The target was a MarR family transcriptional regulator from Acidobacteriota, or possibly one domain of it: MSAPVEVLSRLLWLRDTAALPDRALADQLGLEPTALAALVRSHPERFHESLVFPLTAEERQKIPDAPVLAFTEAGAALLTGLLPEKEPALLGLLPAFAEARHVLTSQAELSARLAALEQKLEMVISALQGEAEEDAHPEHRIGFVAEDLPKGLKAKQRIAGKG

The starting design was a minibinder of 91 residues: SSEEERRRERYLRILERAFRRAFREVRRGGRPSPELVEALRLAMEILVLYAKDPNARMELVALAKEIMENLDNLERLERLARAFMEVARKA

Co-folded model of the target and the binder:
């Protein structure tokens, strides 16, 4: 598992932002969570609540194995930057937060992104159905049939086939 | 809406069938065809966008990327695909 994928798998949605549990950040830096807490406490002028925050009791109740502290992207980057020779950890951290931001922001733009992906999937499924028909044995048929597609995708498939 | 839910259910079935074919292709030749890999990627991306819970979406994205890293390991692919489908069905 690559470092960006590992970090992404541990990100949480909290306070309307992606946040990284203290334990996950500590793992990426090769530190103990208590060392992170100490660093945050030793730099109070840098670590505003908008960058790093303790979870409320309500938040902890909703999260299995909830962290004590959660770090925003800016908070995680700031902490990493305070440590000598830890800049390489940003190669896992920053792409993971960028991916989370892209995915979470895309919820607000859902319809356009979804339509584009659906159209691309229709094209790929059409190619797979053509390939399956060329190589088909009954026991090896792929599971893609016209009735498994949204109605709009089925219509586009048929129109393309005639044109 | 109910139309949205019907579309989501169709994509779940499409992905489940695509995974079953991928397992067969890995078993036979070690890796799914490029076209099937693209179908898997697109179907998973669509289901990520249907997930209403942001934490479920982030989990699905991470699982999808891990699946794409294990297309040549049948045991891992089967385990990851099961995990993806379980999260996607509840999302």
């Amino acid at each position: 598992m690559s470092a960006p994928v590992e970090v992404l798998s541990r990100l949480l949605w909290l306070r309307d932002t992606a946040a990284l549990p203290d334990r996950a950040l500590a793992d990426q830096l090769g530190l103990e969570p208590t060392a992170l807490a100490a660093l945050v406490r030793s730099h109070p002028e840098r670590f505003h609540e908008s960058l790093v925050f303790p979870l409320t009791a309500e938040e902890r109740q909703k999260i299995p194995d909830a962290p004590v502290l959660a770090f925003t992207e800016a908070g995680a980057a700031l902490l990493t930057g305070l440590l000598p020779e830890k800049e390489p950890a940003l190669l896992g951290l920053l792409p993971a937060f960028a991916e989370a931001r892209h995915v979470l922001t895309s919820q607000a733009e859902l319809s356009a992104r979804l339509a584009a992906l659906e159209q691309k999937l229709e094209m790929v499924i059409s190619a797979l159905q053509g390939e399956a028909e060329e190589d088909a044995h009954p026991e090896h048929r792929i599971g893609f049939v016209a009735e498994d597609l949204p109605k709009g995708l089925k219509a586009k498939q048929r129109i393309a086939g005639k044109g | 809406s109910s139309e949205e839910e019907r579309r989501r259910e169709r994509y779940l079935r499409i992905l489940e069938r695509a995974f079953r074919r991928a397992f067969r292709e890995v078993r036979r030749g070690g890796r799914p065809s490029p076209e099937l890999v693209e179908a898997l990627r697109l179907a998973m991306e669509i289901l990520v966008l249907y997930a209403k819970d942001p934490n479920a979406r982030m989990e699905l994205v991470a699982l999808a990327k891990e699946i794409m890293e294990n297309l040549d390991n049948l045991e891992r692919l089967e385990r990851l695909a099961r995990a993806f489908m379980e999260v996607a069905r509840k999302a």

The modelled site had two main parts. Binder helices 1 and 2 lay along a largely hydrophobic helical stretch of the target, from L110 to L128, while helix 3 covered the target's N-terminal residues up to W13, together with E99, V103 and L104. All structures and changes in binding described here came from computation, not experiment. Each mutant was built on and compared with the working design, the best found up to that point.

## Positions 42 and 62

L42->F + A62->E was predicted to destabilize the complex severely and was discarded. In the binder, L42 had rested against target K120, L121 and V124, and A62 against L8 and S9. The mutant could not be placed reliably, so its contacts were unknown. Either larger side chain may have crowded the interface.

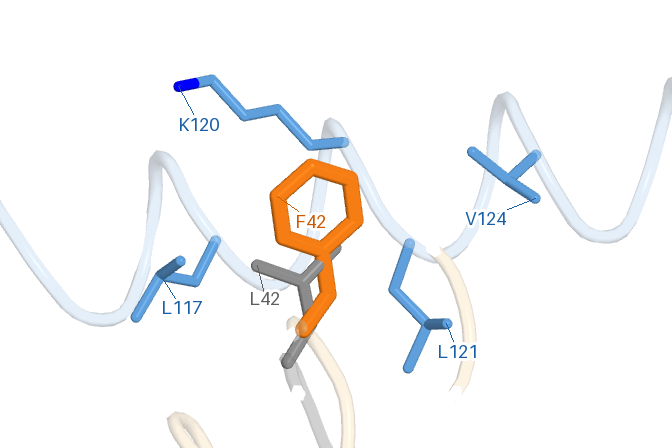
L42->F near target L117, K120, L121 and V124, with the old side chain gray, the new one orange and target residues blue. In every panel, a dashed line is a polar contact in that particular model; the text goes by what most predictions agree on, which may be fewer bonds.

## Position 57

With R57->F in helix 3, predicted affinity fell. Phenylalanine touched target V103 and L104 but could not replace the arginine's hydrogen bond to the V103 backbone, which probably mattered more than the added nonpolar contact. Arginine stayed.

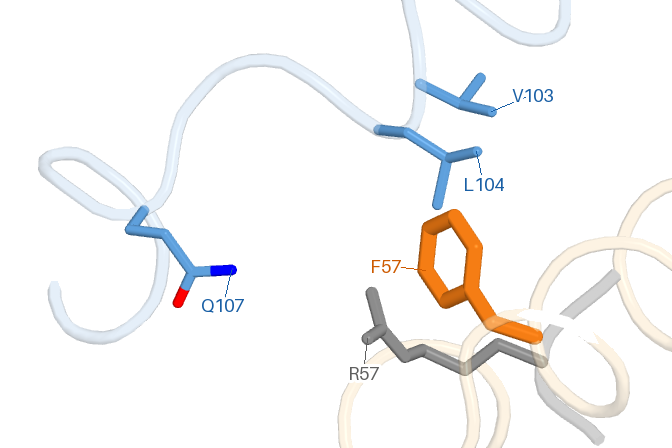
R57->F beside target V103, L104 and Q107.

## Position 54

P54->F was disfavored by the calculation and set aside. The ring added target L12 to the proline's contacts with W13 and L104, but the binder shifted, drawing its M58 away from L11, L12 and W13. The bulk seemed to disturb the seating of helix 3.

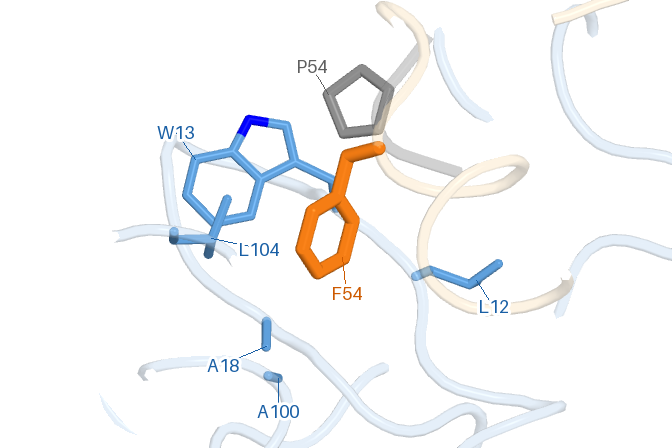
P54->F with target L12, W13 and L104.

## Position 65

K65->L left predicted affinity essentially unchanged and was not adopted. The lysine in helix 3 had lain against target V5, L8 and E99, whereas leucine reached only V5, suggesting that the other contacts contributed little in this design.

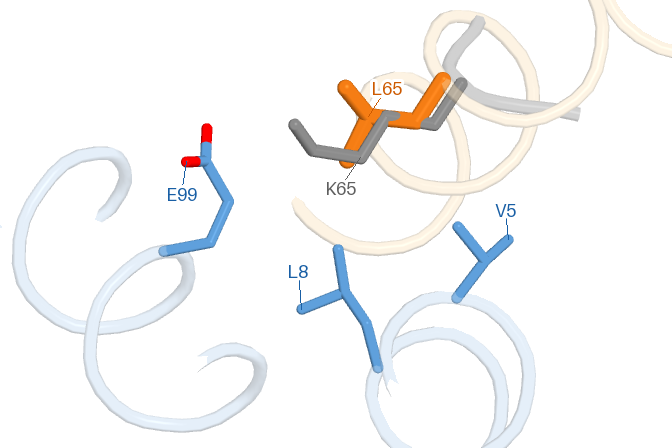
K65->L near target V5, L8 and E99.

## Position 50

Predicted affinity rose with Y50->R, and this mutant became the working design. Arginine in helix 2 kept the tyrosine's contact with target L114 and added a salt bridge to E118, which binder R7 now also paired with. Binder V48 and L49 gained contact with V103. A long side chain with a positive tip plausibly suited a leucine bordered by an acid.

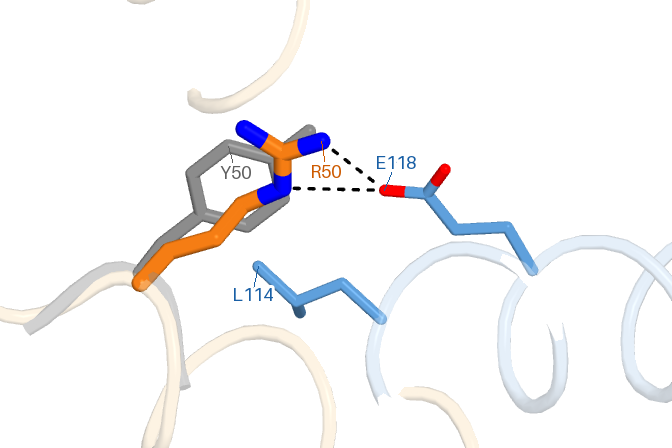
Y50->R beside target L114 and E118.

## Positions 50 and 65

R50->Y + K65->Q was expected to hurt and was dropped. The restored tyrosine made a hydrogen bond to target E118 in place of the salt bridge, while glutamine lost the salt bridge that K65 had by then formed with target E99. The reversion might alone account for the decline, so the glutamine's share was unclear.

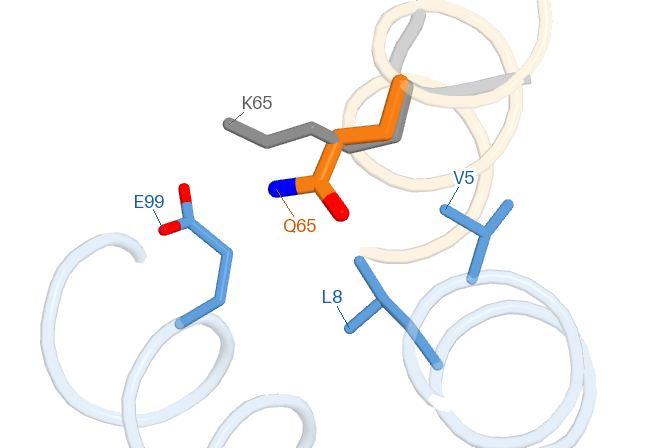
K65->Q near target V5, L8 and E99.

## Position 58

The calculation favored M58->I, which was carried forward. Isoleucine in helix 3 retained target L11, W13 and L104 but gave up L12, and binder R57 gained L104. These contacts did not clearly explain the gain, although a less flexible side chain may have settled into this hydrophobic patch at lower cost.

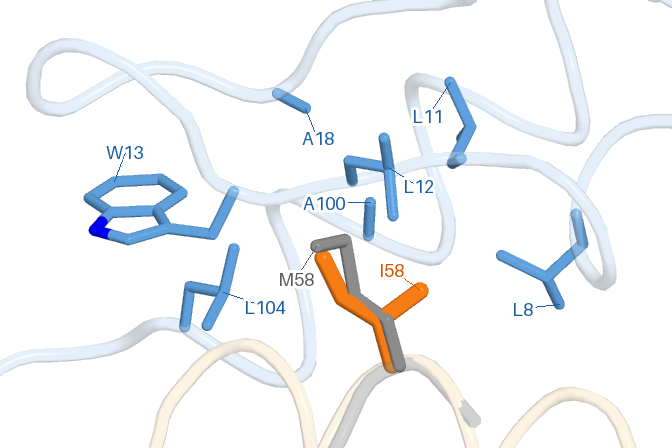
M58->I among target L11, L12, W13 and L104.

## Position 48

Predicted affinity was lower with V48->I, so valine remained in helix 2. Both residues touched only target V103, and the contacts offered no explanation; there may have been little room for another carbon.

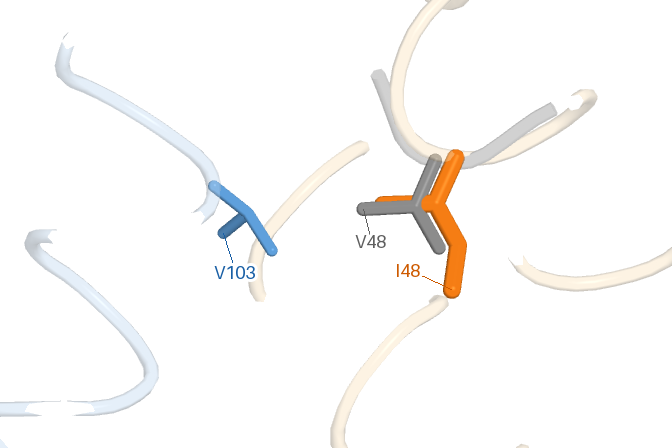
V48->I against target V103.

## Position 14

I14->V made no appreciable difference to predicted affinity and was not kept. Isoleucine in helix 1 had rested on target I125, whereas the shorter valine only grazed L121, I125 and F144. Close packing here appeared dispensable.

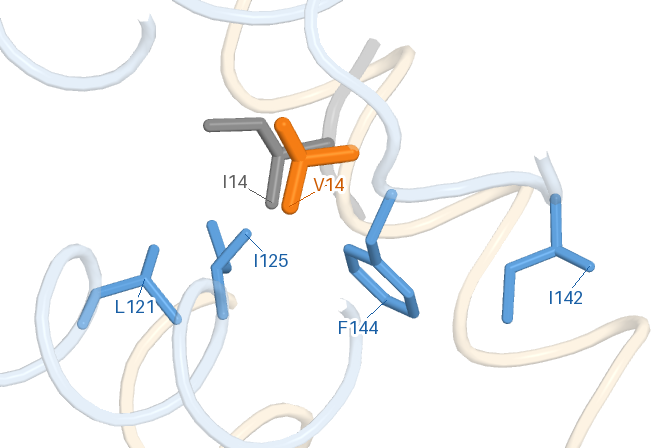
I14->V near target L121, I125 and F144.

## Position 17

R17->L, also in helix 1, was neutral in the calculation, and arginine was retained. Contact with target F144 became marginal and binder R7 lost its salt bridge to E118, suggesting that neither interaction was essential.

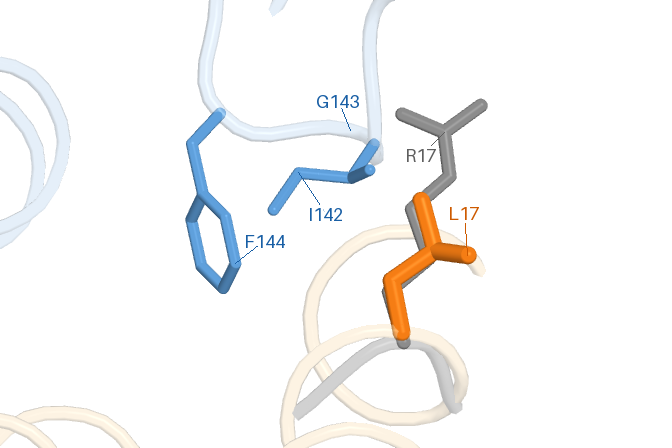
R17->L beside target I142, G143 and F144.

## Position 14 again

I14->F was expected neither to help nor to hurt, and the working design stood. The ring extended the isoleucine's contact with target I125 to L121, F144 and D148. As with valine, changing the extent of packing here had little apparent effect.

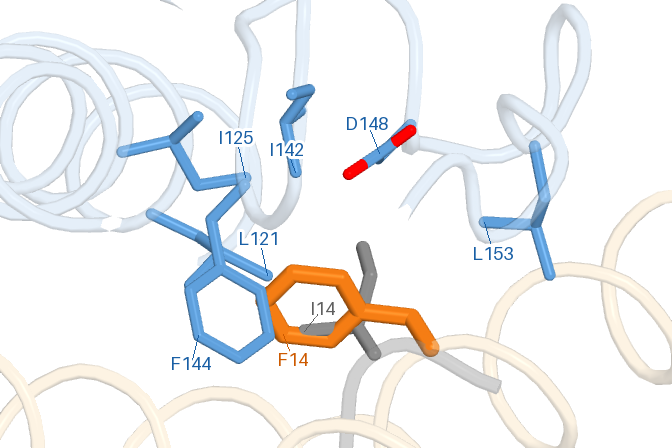
I14->F among target L121, I125, F144 and D148.

## Positions 35 and 66

E35->L + E66->W was predicted to stabilize the complex, and both swaps entered the working design. In helix 2, leucine spread from target L128 to V124 and A127 and removed a negative charge that had lain near target E131 in the starting design. Binder R21 gained a salt bridge to E131. In helix 3, tryptophan met the same target M1 and V5 as the glutamate had. Both swaps put nonpolar groups against nonpolar surfaces, but their contributions could not be separated.

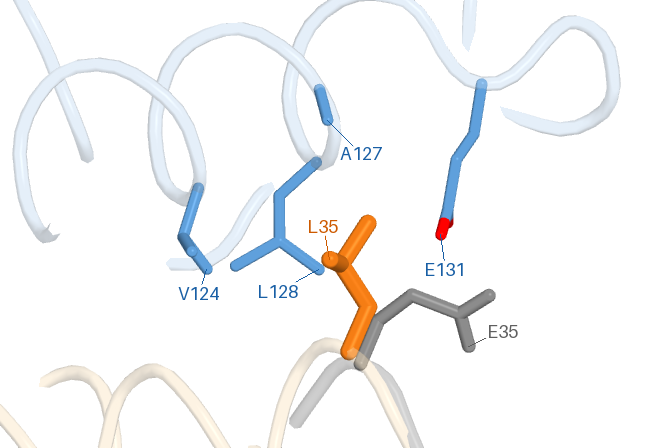
E35->L beside target V124, A127, L128 and E131.

## Position 38

E38->I lowered predicted affinity and was rejected. The glutamate in helix 2 had only brushed target K120 and V124, while isoleucine sat against V124. The closer contact perhaps failed to offset the loss of a negative charge near K120.

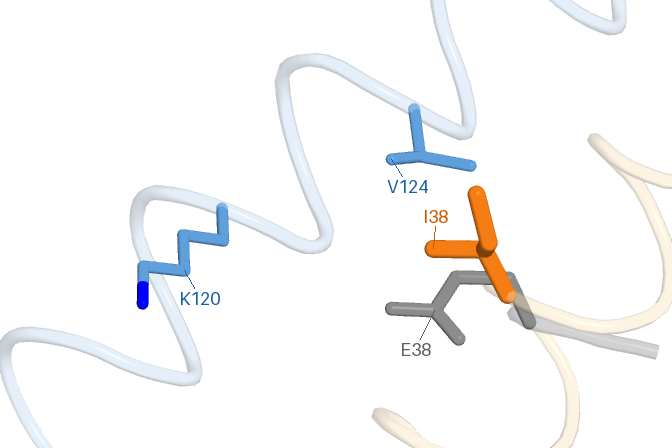
E38->I near target K120 and V124.

## Position 57 again

Predicted affinity fell sharply with R57->K, which was not retained. Lysine preserved the charge and the contacts with target V103 and L104, yet lost the hydrogen bond to the V103 backbone, as phenylalanine had. Binder R21 and E69 also lost polar links, to target E131 and the S2 backbone respectively. Arginine's reach and hydrogen-bonding geometry thus seemed more important than charge alone.

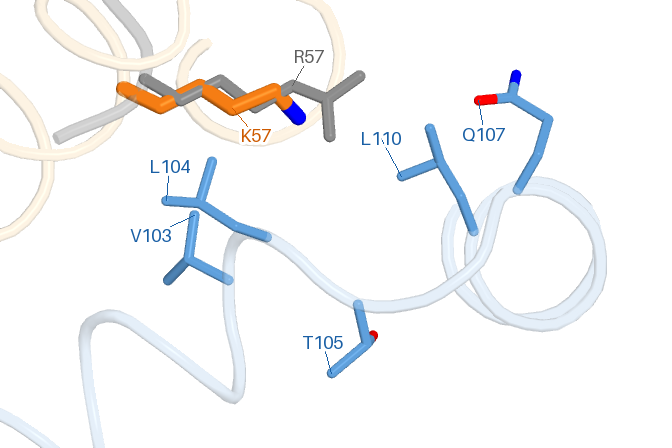
R57->K with target V103, L104 and Q107.

## Position 49

The calculation strongly disfavored L49->P, and leucine stayed. It had bridged target V103, L110, R113 and L114, of which proline kept only the two leucines. Binder E45 lost its salt bridge to R113, and neighbouring V48 and R50 lost packing. Proline lacks a backbone amide hydrogen and probably distorted helix 2.

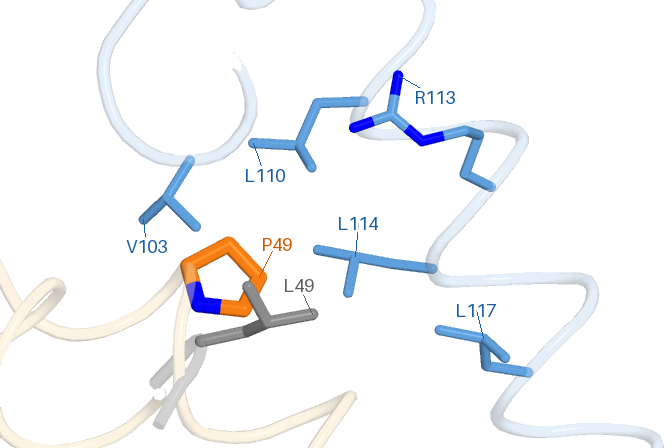
L49->P among target V103, L110, R113 and L114.

## Positions 35 and 42

With L35->Q + L42->M, predicted affinity was much lower, and neither swap was kept. Glutamine held target L128 but lost V124 and A127, while methionine added L117 to the leucine's contacts with K120, L121 and V124. Lost hydrophobic cover at position 35 was a plausible cause, although the more flexible methionine could also have contributed.

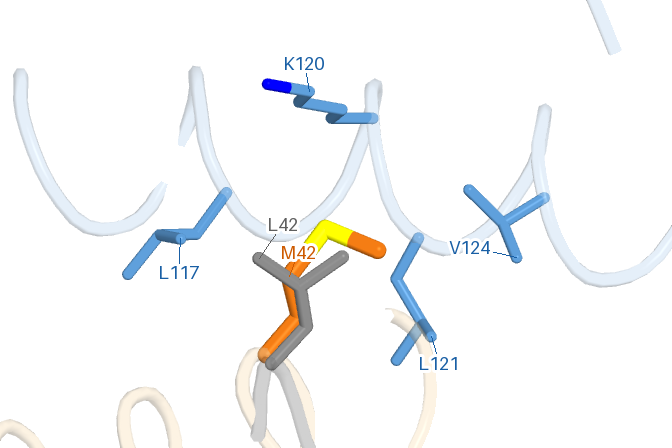
L42->M against target L117, K120, L121 and V124.

## The final design

The best design carried Y50->R, M58->I and E35->L + E66->W. Its predicted affinity was far higher than at the start, and its interface was modelled with confidence: SSEEERRRERYLRILERAFRRAFREVRRGGRPSPLLVEALRLAMEILVLRAKDPNARIELVALAKWIMENLDNLERLERLARAFMEVARKA

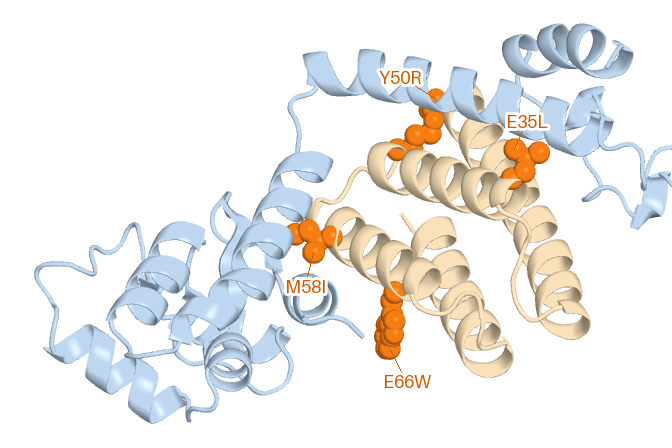
The final complex, with the target pale blue, the binder pale orange and side chains differing from the start as orange spheres.

The predictions favored a hydrophobic face on binder helix 2, with L35, L42, I46 and L49 following the target from L128 back to L110. In helix 3 they favored isoleucine at 58, against target L11 and L104, and proline over phenylalanine at 54. The evidence for L35, L42, A62 and W66 came only from paired swaps, and I46 was never varied.

Arginine was preferred at two binder positions: 50, pairing with target E118, and 57, reaching the V103 backbone. Positions 14, 17 and 65 tolerated the single swaps tried. The calculations argued against proline at 49, added bulk at 48 or 54, isoleucine in place of the glutamate at 38, and replacement of R57, even by lysine.